# Fitting a nanobody to a C2H2-type domain

This site poses two chemical problems at once. Its helices expose nonpolar side chains that a binder could shield from water, while nearby charges and backbone groups need polar partners if they are covered. The target is a C2H2-type domain-containing protein from an Acidobacteriota bacterium, and the binder is a nanobody.

Target sequence: MPNYRCPMCRKICAEHLDLARHYLGQTDKKHKEWLKTQGLSYAALIKAQVTEFGNKGYEALAEVLKKEATVIDEI

Starting nanobody: DVQLQASGGGSVQAGGSLRLSCVASQNISRFNLVGWYRQVPGSQRERVALIMADYIYYAGSVEGRFTISRDNAKNSIYLQMNNLKPEDSAVYYCRADGDREYWGQGTQVTVSS

Co-folded model of the target and the binder:
């Protein structure tokens, strides 16, 4: 099964939701600035994740990562 | 693998206070989201208080009475519960998100009128 690499670092996850969880745990400038290039806001995603039912912050970012994360087919 | 151990529950009269603790088996500085949920039998687990990055969330029913905190040096998450009400009675579960979602085993809080 494929894995997915974070656009901004070497982190690899088996699912986009877990990659989103990793991504929002990164507070450095590079990770935050990349979100802006995707029309997203770090602060807004964090707020959605903590204030809305379920995993709305992670889910919103995961949809973008489905298009942007590098797919890794490891053997 | 991360283990979360919740404690600090018990029985208390309305108006009283309790402090819940949740100790992680690993360094919690790597967890971006930590928090407390509660559950009454027959209902879904509900959010009580969460910390994610610089945001702190409280459910409306506990705002002003409960305070969440974390101490990364002690690998601990706390919930200070003041002015407790019978409707606060529930099993309280701690949560931490790292590489995945981790949950504590729960600690019972019972508030008598």
């Amino acid at each position: 099964m494929p894995n997915y690499r974070c656009p901004m670092c070497r982190k690899i996850c088996a699912e986009h939701l877990d990659l989103a969880r990793h991504y929002l745990g990164q507070t450095d400038k590079k990770h935050k600035e990349w979100l802006k290039t995707q029309g997203l806001s770090y602060a807004a995603l964090i707020k959605a994740q903590v204030t809305e039912f379920g995993n709305k912050g992670y889910e919103a970012l995961a949809e973008v990562l489905k298009k942007e994360a590098t797919v890794i087919d490891e053997i | 693998d991360v283990q979360l151990q919740a404690s600090g529950g018990g029985s208390v009269q309305a108006g009283g206070s309790l402090r819940l603790s949740c100790v992680a088996s690993q360094n919690i500085s790597r967890f971006n989201l930590v928090g407390w949920y509660r559950q009454v039998p027959g209902s879904q687990r509900e959010r009580v208080a969460l910390i994610m990055a610089d945001y702190i969330y409280y459910a409306g029913s506990v705002e002003g009475r409960f305070t969440i905190s974390r101490d990364n040096a002690k690998n601990s998450i706390y919930l200070q519960m003041n002015n407790l009400k019978p409707e606060d009675s529930a099993v309280y579960y701690c949560r931490a998100d790292g590489d995945r979602e981790y949950w504590g085993q729960g600690t019972q809080v019972t508030v008598s009128s």

Residues are numbered sequentially along each chain, not by an antibody scheme. All structures and binding effects here are computed, not measured, and may be mistaken. Every replacement is in the binder, and each mutant is built from and compared with the incumbent, the best design so far.

## CDR2 and CDR3

Binder M52, in CDR2, lies against target L24, I46, Q49, V50 and Y58. Is M52Y likely to harm binding?

Prediction: Yes, it is likely harmful, and the starting design remains the incumbent. The mutant cannot be placed reliably on the target. Flexible methionine probably fits this largely nonpolar patch better than a rigid ring with a hydroxyl.

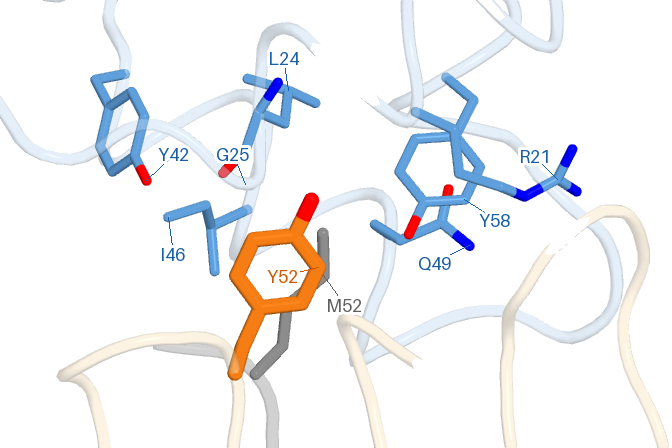
M52Y is shown near target L24, I46, Q49 and Y58, with the old side chain gray, the new one orange and target residues blue. In every panel, a dashed line is a polar contact in that particular model; the discussion ignores those that don't recur across predictions.

Binder G98, in CDR3, only grazes target R21. Is the nanobody expected to bind worse after G98L?

Prediction: No, it binds far better, and this mutant becomes the incumbent. Leucine merely brushes target R21 and H22, so its own contacts do not explain the gain. Elsewhere, binder F31 settles against target G25 and T27, and binder D99 against target K11. Binder N32 loses its hold on target L24 and G25, and binder M52 leaves target Y58. Replacing a flexible glycine may restrict the loop and reseat the interface.

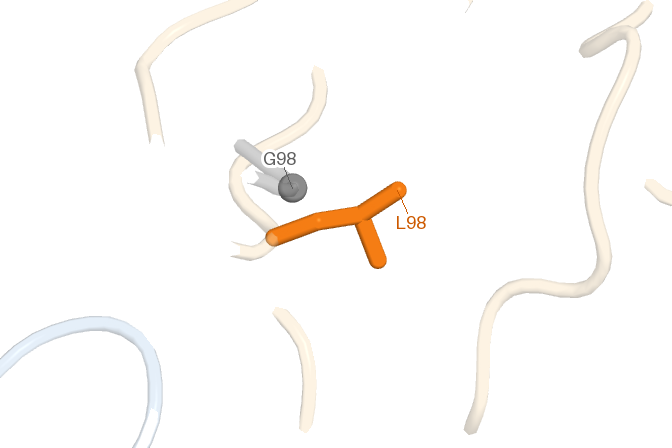
G98L is shown with no target residue near enough to draw.

Binder Y55, in CDR2, covers target I46, K47 and V50. Would Y55A help or hurt the modelled interaction?

Prediction: Neither, really, so the incumbent stays. Alanine reaches only target V50, which suggests that the ring's broader coverage adds little.

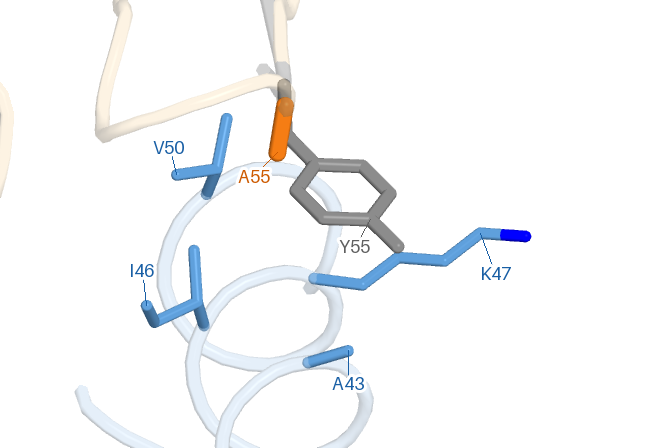
Y55A is shown beside target A43, I46, K47 and V50.

## CDR1 and the surrounding loops

Binder F31, in CDR1, rests on target G25 and T27. Does F31W strengthen predicted binding?

Prediction: No, binding gets much weaker, and phenylalanine stays. Tryptophan finds no lasting contact. Binder N32 now meets target G25 and hydrogen-bonds to the backbone of target R21, and binder L50 meets target V50, but binder D99 loses its packing and salt bridge with target K11. The larger ring may fit poorly and shift the nanobody.

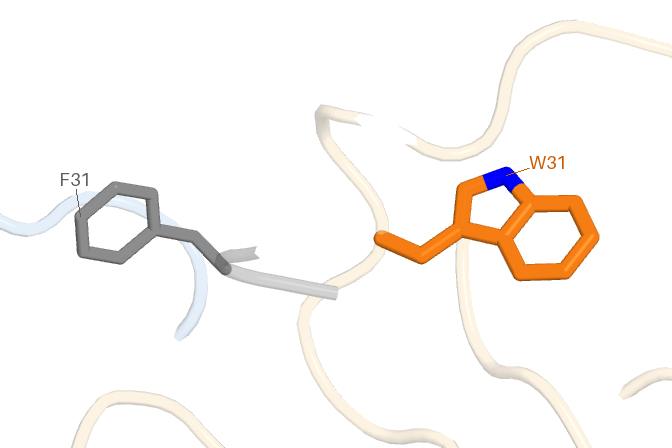
F31W is shown with the old binder laid onto the new pose and no target residue near enough to draw.

Binder L33 brushes target Q49, V50 and Y58. Binder L50 and I56 graze target V50, with I56 also near target T51, and binder E101 forms a salt bridge with target R21. Are L33K, L50Q, I56G and E101R together likely to harm binding?

Prediction: Yes, they are likely very harmful, and none is kept. No dependable binding arrangement emerges. Polar groups beside target V50 and a positive charge facing target R21 are both plausible costs, but their effects cannot be separated.

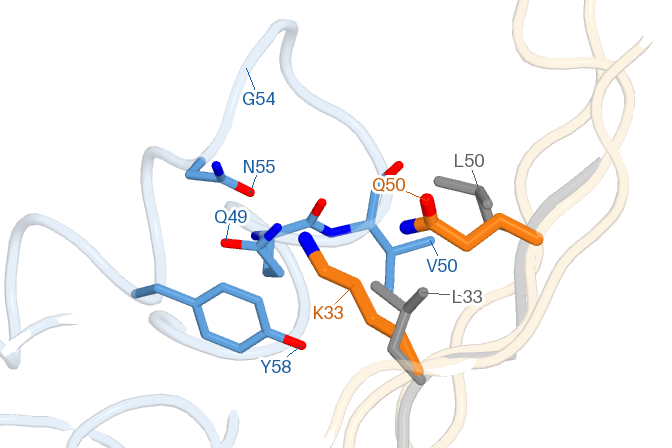
L33K and L50Q are laid onto the earlier pose near target Q49, V50, N55 and Y58.

Binder Y57 lies on target V50, while binder R100 lightly touches target D18 and R21. Is the nanobody expected to bind worse after Y57N and R100Q?

Prediction: Yes, it binds far worse, and the incumbent stays. The mutant's position on the target is uncertain. Small, polar asparagine may cover the valine poorly, although losing the arginine could also matter.

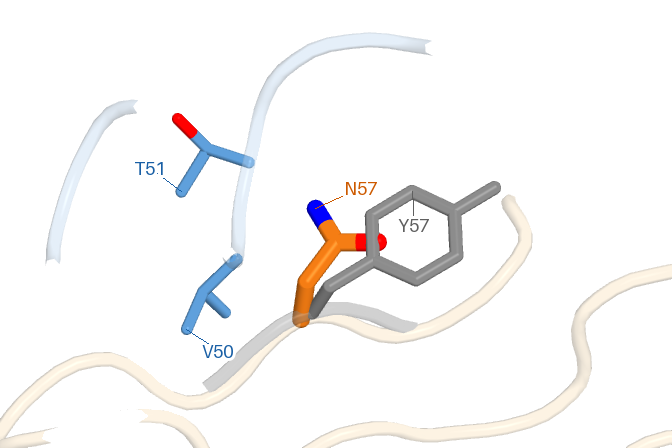
Y57N is laid onto the earlier pose beside target V50 and T51.

Binder S29 skims target G25, and binder L98 skims target R21 and H22. Would S29Y with L98F help or hurt the modelled interaction?

Prediction: They hurt greatly, and both are dropped. The tyrosine has no stable contact, and the phenylalanine only grazes target R21. Binder N32, L50 and M52 gain packing on target G25, V50 and Y58, respectively. However, binder F31 leaves target G25 and T27, and binder D97 no longer lies against target Y58. Either new ring could be displacing its loop.

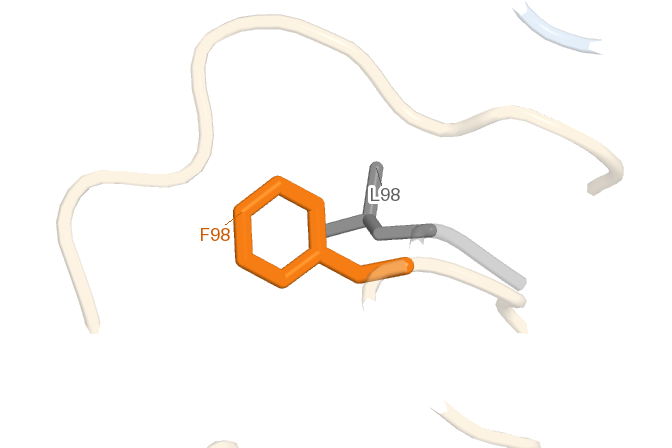
L98F is shown with no target residue near enough to draw.

## The acidic residues of CDR3

Binder D97 lies against target R21 and Y58, forming a salt bridge with the first and a hydrogen bond with the second. Binder D99 pairs with target K11 and hydrogen-bonds through its backbone to target R21. Binder E101 also pairs with that arginine, while binder S29 skims target G25. Do S29T, D97F, D99N and E101D strengthen predicted binding?

Prediction: No, binding gets much weaker, and the set is discarded. There is no trustworthy pose from which to read contacts. Removing two negative charges from a positive patch is a likely cause, though no single replacement can be blamed.

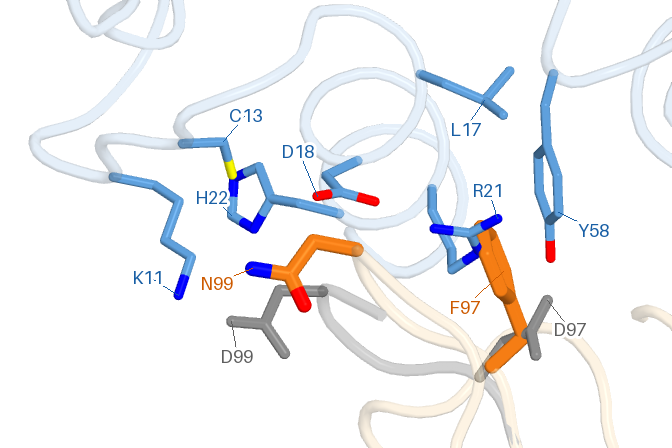
D97F and D99N are laid onto the earlier pose near target K11, D18, R21, H22 and Y58.

Binder I56 sits at the edge of target V50 and T51, and binder D97 joins target R21 and Y58. Are I56F and D97P likely to harm binding?

Prediction: Yes, they are likely very harmful, and the incumbent stays. The complex cannot be modelled with confidence. Proline lacks aspartate's charge and constrains the backbone, which could explain the loss, but so could added bulk at binder position 56.

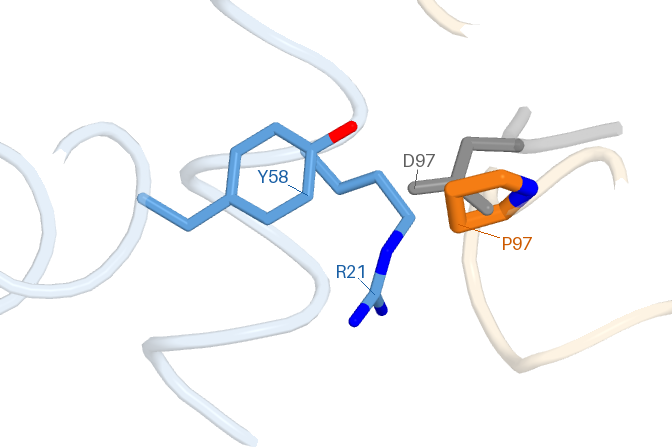
D97P is laid onto the earlier pose beside target R21 and Y58.

Binder F31 covers target G25 and T27, and binder D97 bonds to target R21 and Y58. Is the nanobody expected to bind worse after F31S and D97W?

Prediction: Yes, it binds far worse, with no reliable placement, and neither replacement is kept. The mutant gives up both a nonpolar ring and a carboxylate. All three mutants lacking D97 fare badly, which suggests that it matters, although each carries other changes.

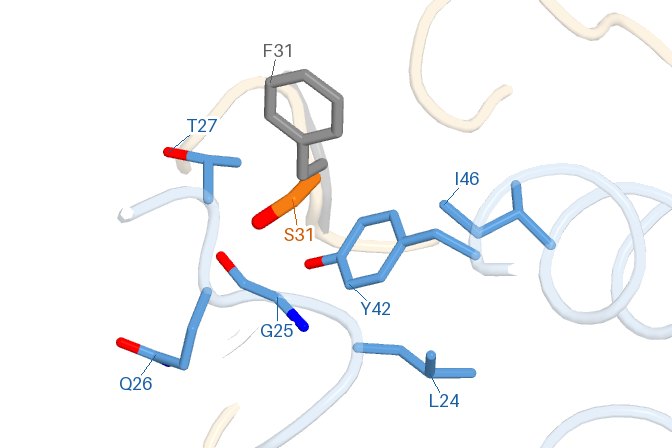
F31S is laid onto the earlier pose near target G25, T27 and Y42.

## CDR1 and the rim of the interface

Binder F31 rests on target G25 and T27, while binder E101 pairs with target R21. Would F31L with E101S help or hurt the modelled interaction?

Prediction: They help, and this mutant becomes the incumbent. Leucine keeps both contacts and also reaches target Y42, while serine substitutes a hydrogen bond for the salt bridge to target R21. A branched aliphatic side chain may fit here better than a flat ring, but this pair alone cannot assign the credit.

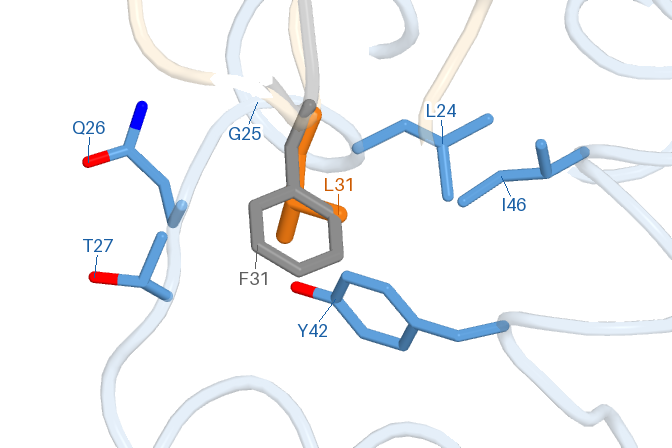
F31L is shown among target L24, G25, Q26, T27, Y42 and I46.

Binder V34 makes no persistent contact with the target. Does V34M strengthen predicted binding?

Prediction: No, binding stays about the same, and valine is retained. Methionine does not engage the target either, which probably explains the indifference. Hydrogen bonds from binder R47 to the target V50 backbone and from binder S101 to target R21 disappear without evident cost.

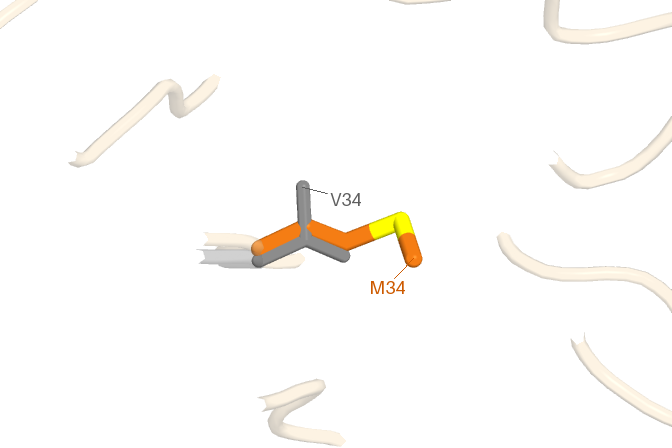
V34M is shown with no target residue near enough to draw.

Binder S29 now hydrogen-bonds to the target G25 backbone, and binder R30 has no steady partner. Binder Y55 covers target I46, K47 and V50, and binder D99 forms a salt bridge with target K11. Are S29N, R30Y, Y55V and D99S likely to harm binding?

Prediction: No, they are likely beneficial, and all four pass into the new incumbent. Asparagine keeps the backbone bond, tyrosine brushes target T27, and valine lies against target I46 and V50. Serine gives up the salt bridge and only skims target K11, C13, D18, R21 and H22. Binder L50 gains packing on target V50, while binder L98 loses a backbone hydrogen bond with target H22. A closer fit around target V50 may contribute, but no replacement is tested alone.

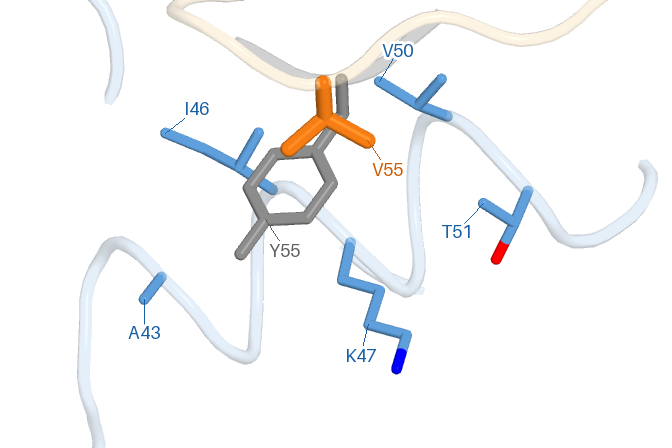
Y55V is shown beside target A43, I46, K47, V50 and T51.

## CDR3 beside target R21 and H22

Binder S101 hydrogen-bonds to target R21. Is the nanobody expected to bind worse after S101E?

Prediction: No, it binds about the same, and serine stays. The salt bridge returns, but its attraction may be offset by the cost of stripping water from the charges. This reversal points to F31L as the likelier source of the earlier paired gain, although other positions have since changed.

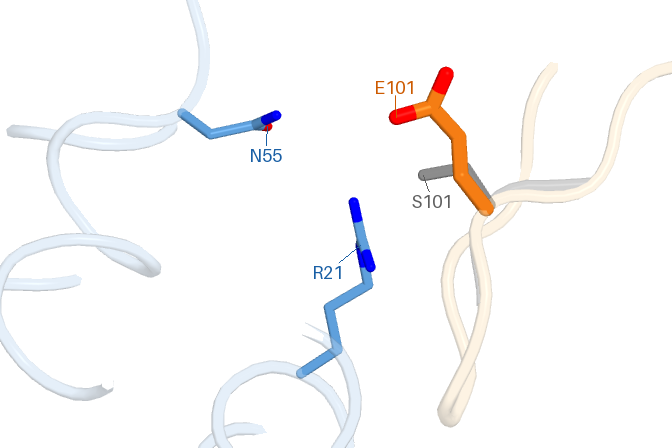
S101E is shown beside target R21 and N55.

Binder L98 makes only glancing contact with target R21 and H22. Would L98I help or hurt the modelled interaction?

Prediction: Neither, really, and leucine is retained. Isoleucine forms a backbone-to-backbone hydrogen bond with target H22. The similar results fit the idea that either isomer mainly shapes the loop.

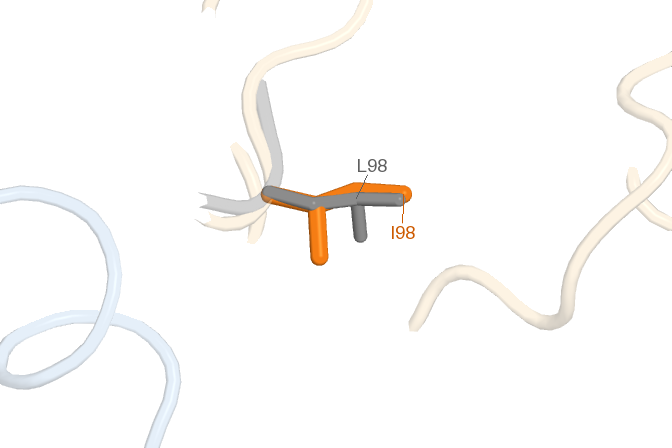
L98I is shown with no target residue near enough to draw.

## CDR1 and CDR2 on the nonpolar face

Binder N29 bonds to the target G25 backbone, and binder L31 rests on target G25, T27 and Y42. Binder L33 brushes target Q49, V50 and Y58, while binder M52 nestles against target L24, I46 and V50. Do N29W, L31P, L33F and M52G strengthen predicted binding?

Prediction: No, binding gets much weaker, and the incumbent stays. No convincing pose is found. Glycine removes a packing side chain, proline may distort CDR1, and the two rings may crowd their neighbours, so several causes are plausible.

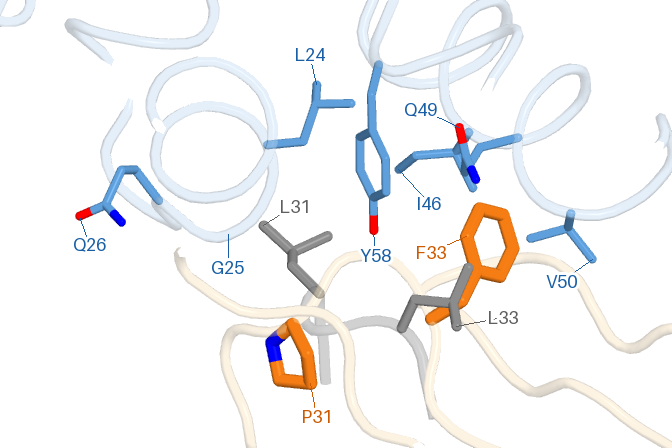
L31P and L33F are laid onto the earlier pose near target G25, I46, Q49, V50 and Y58.

Binder L31 covers target G25, T27 and Y42, and binder L50 lies against target V50. Are L31S and L50Y likely to harm binding?

Prediction: Yes, they are likely very harmful, and both are dropped. Serine touches target G25 and hydrogen-bonds to its backbone but no longer reaches target T27 or Y42. Tyrosine still meets target V50. Lost nonpolar coverage at binder position 31 is a reasonable explanation, though the tyrosine may share the blame.

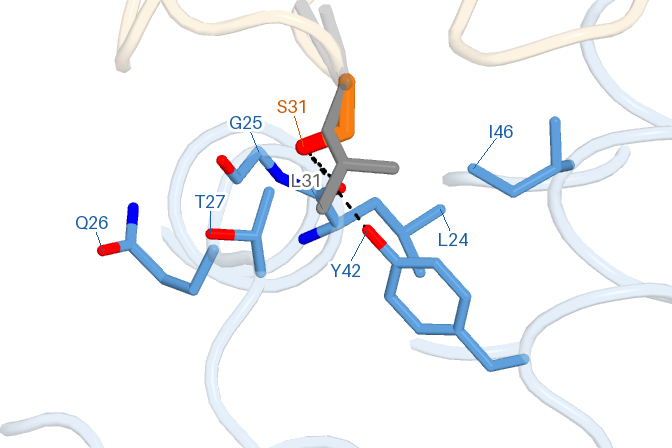
L31S is shown near target G25, T27 and Y42.

## The whole interface

The best design carries S29N, R30Y, F31L, Y55V, G98L, D99S and E101S. It is predicted to bind far better than the starting nanobody, and its interface is modelled with confidence.

Final nanobody: DVQLQASGGGSVQAGGSLRLSCVASQNINYLNLVGWYRQVPGSQRERVALIMADVIYYAGSVEGRFTISRDNAKNSIYLQMNNLKPEDSAVYYCRADLSRSYWGQGTQVTVSS

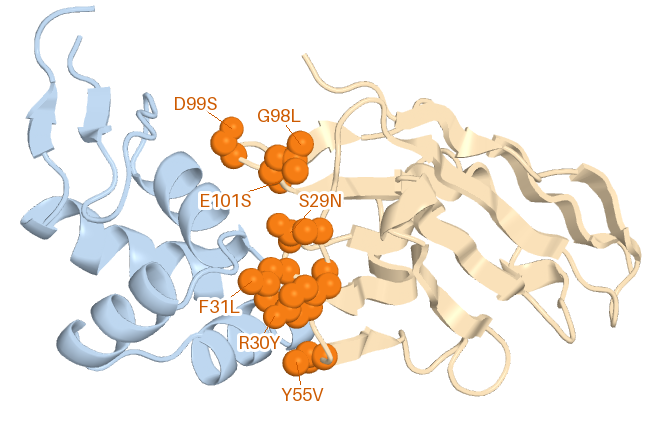
The final complex is shown with the target pale blue, the binder pale orange and the side chains that differ from the start as orange spheres.

The predictions favor nonpolar cover over target L24, I46 and V50, supplied by binder L50, M52, A53, V55 and Y57. Position 52 prefers methionine to tyrosine, while position 55 can be small. Alongside, binder R47 hydrogen-bonds to the backbone of target V50 and E52 and lies against target F53, although no mutant tests it. In CDR1, the favored pattern is leucine at position 31, against target G25, T27 and Y42, with a small polar residue at position 29 for the target backbone.

In CDR3, the predictions favor keeping aspartate at position 97 to engage target R21 and Y58, with leucine or isoleucine in place of glycine at position 98. Salt bridges from binder positions 99 and 101 appear dispensable. The clearest things to avoid are tryptophan at binder position 31 and tyrosine at 52. Combined replacements also argue, less directly, against losing D97 or Y57, placing serine or proline at 31, and adding aromatic bulk at 29 or 98.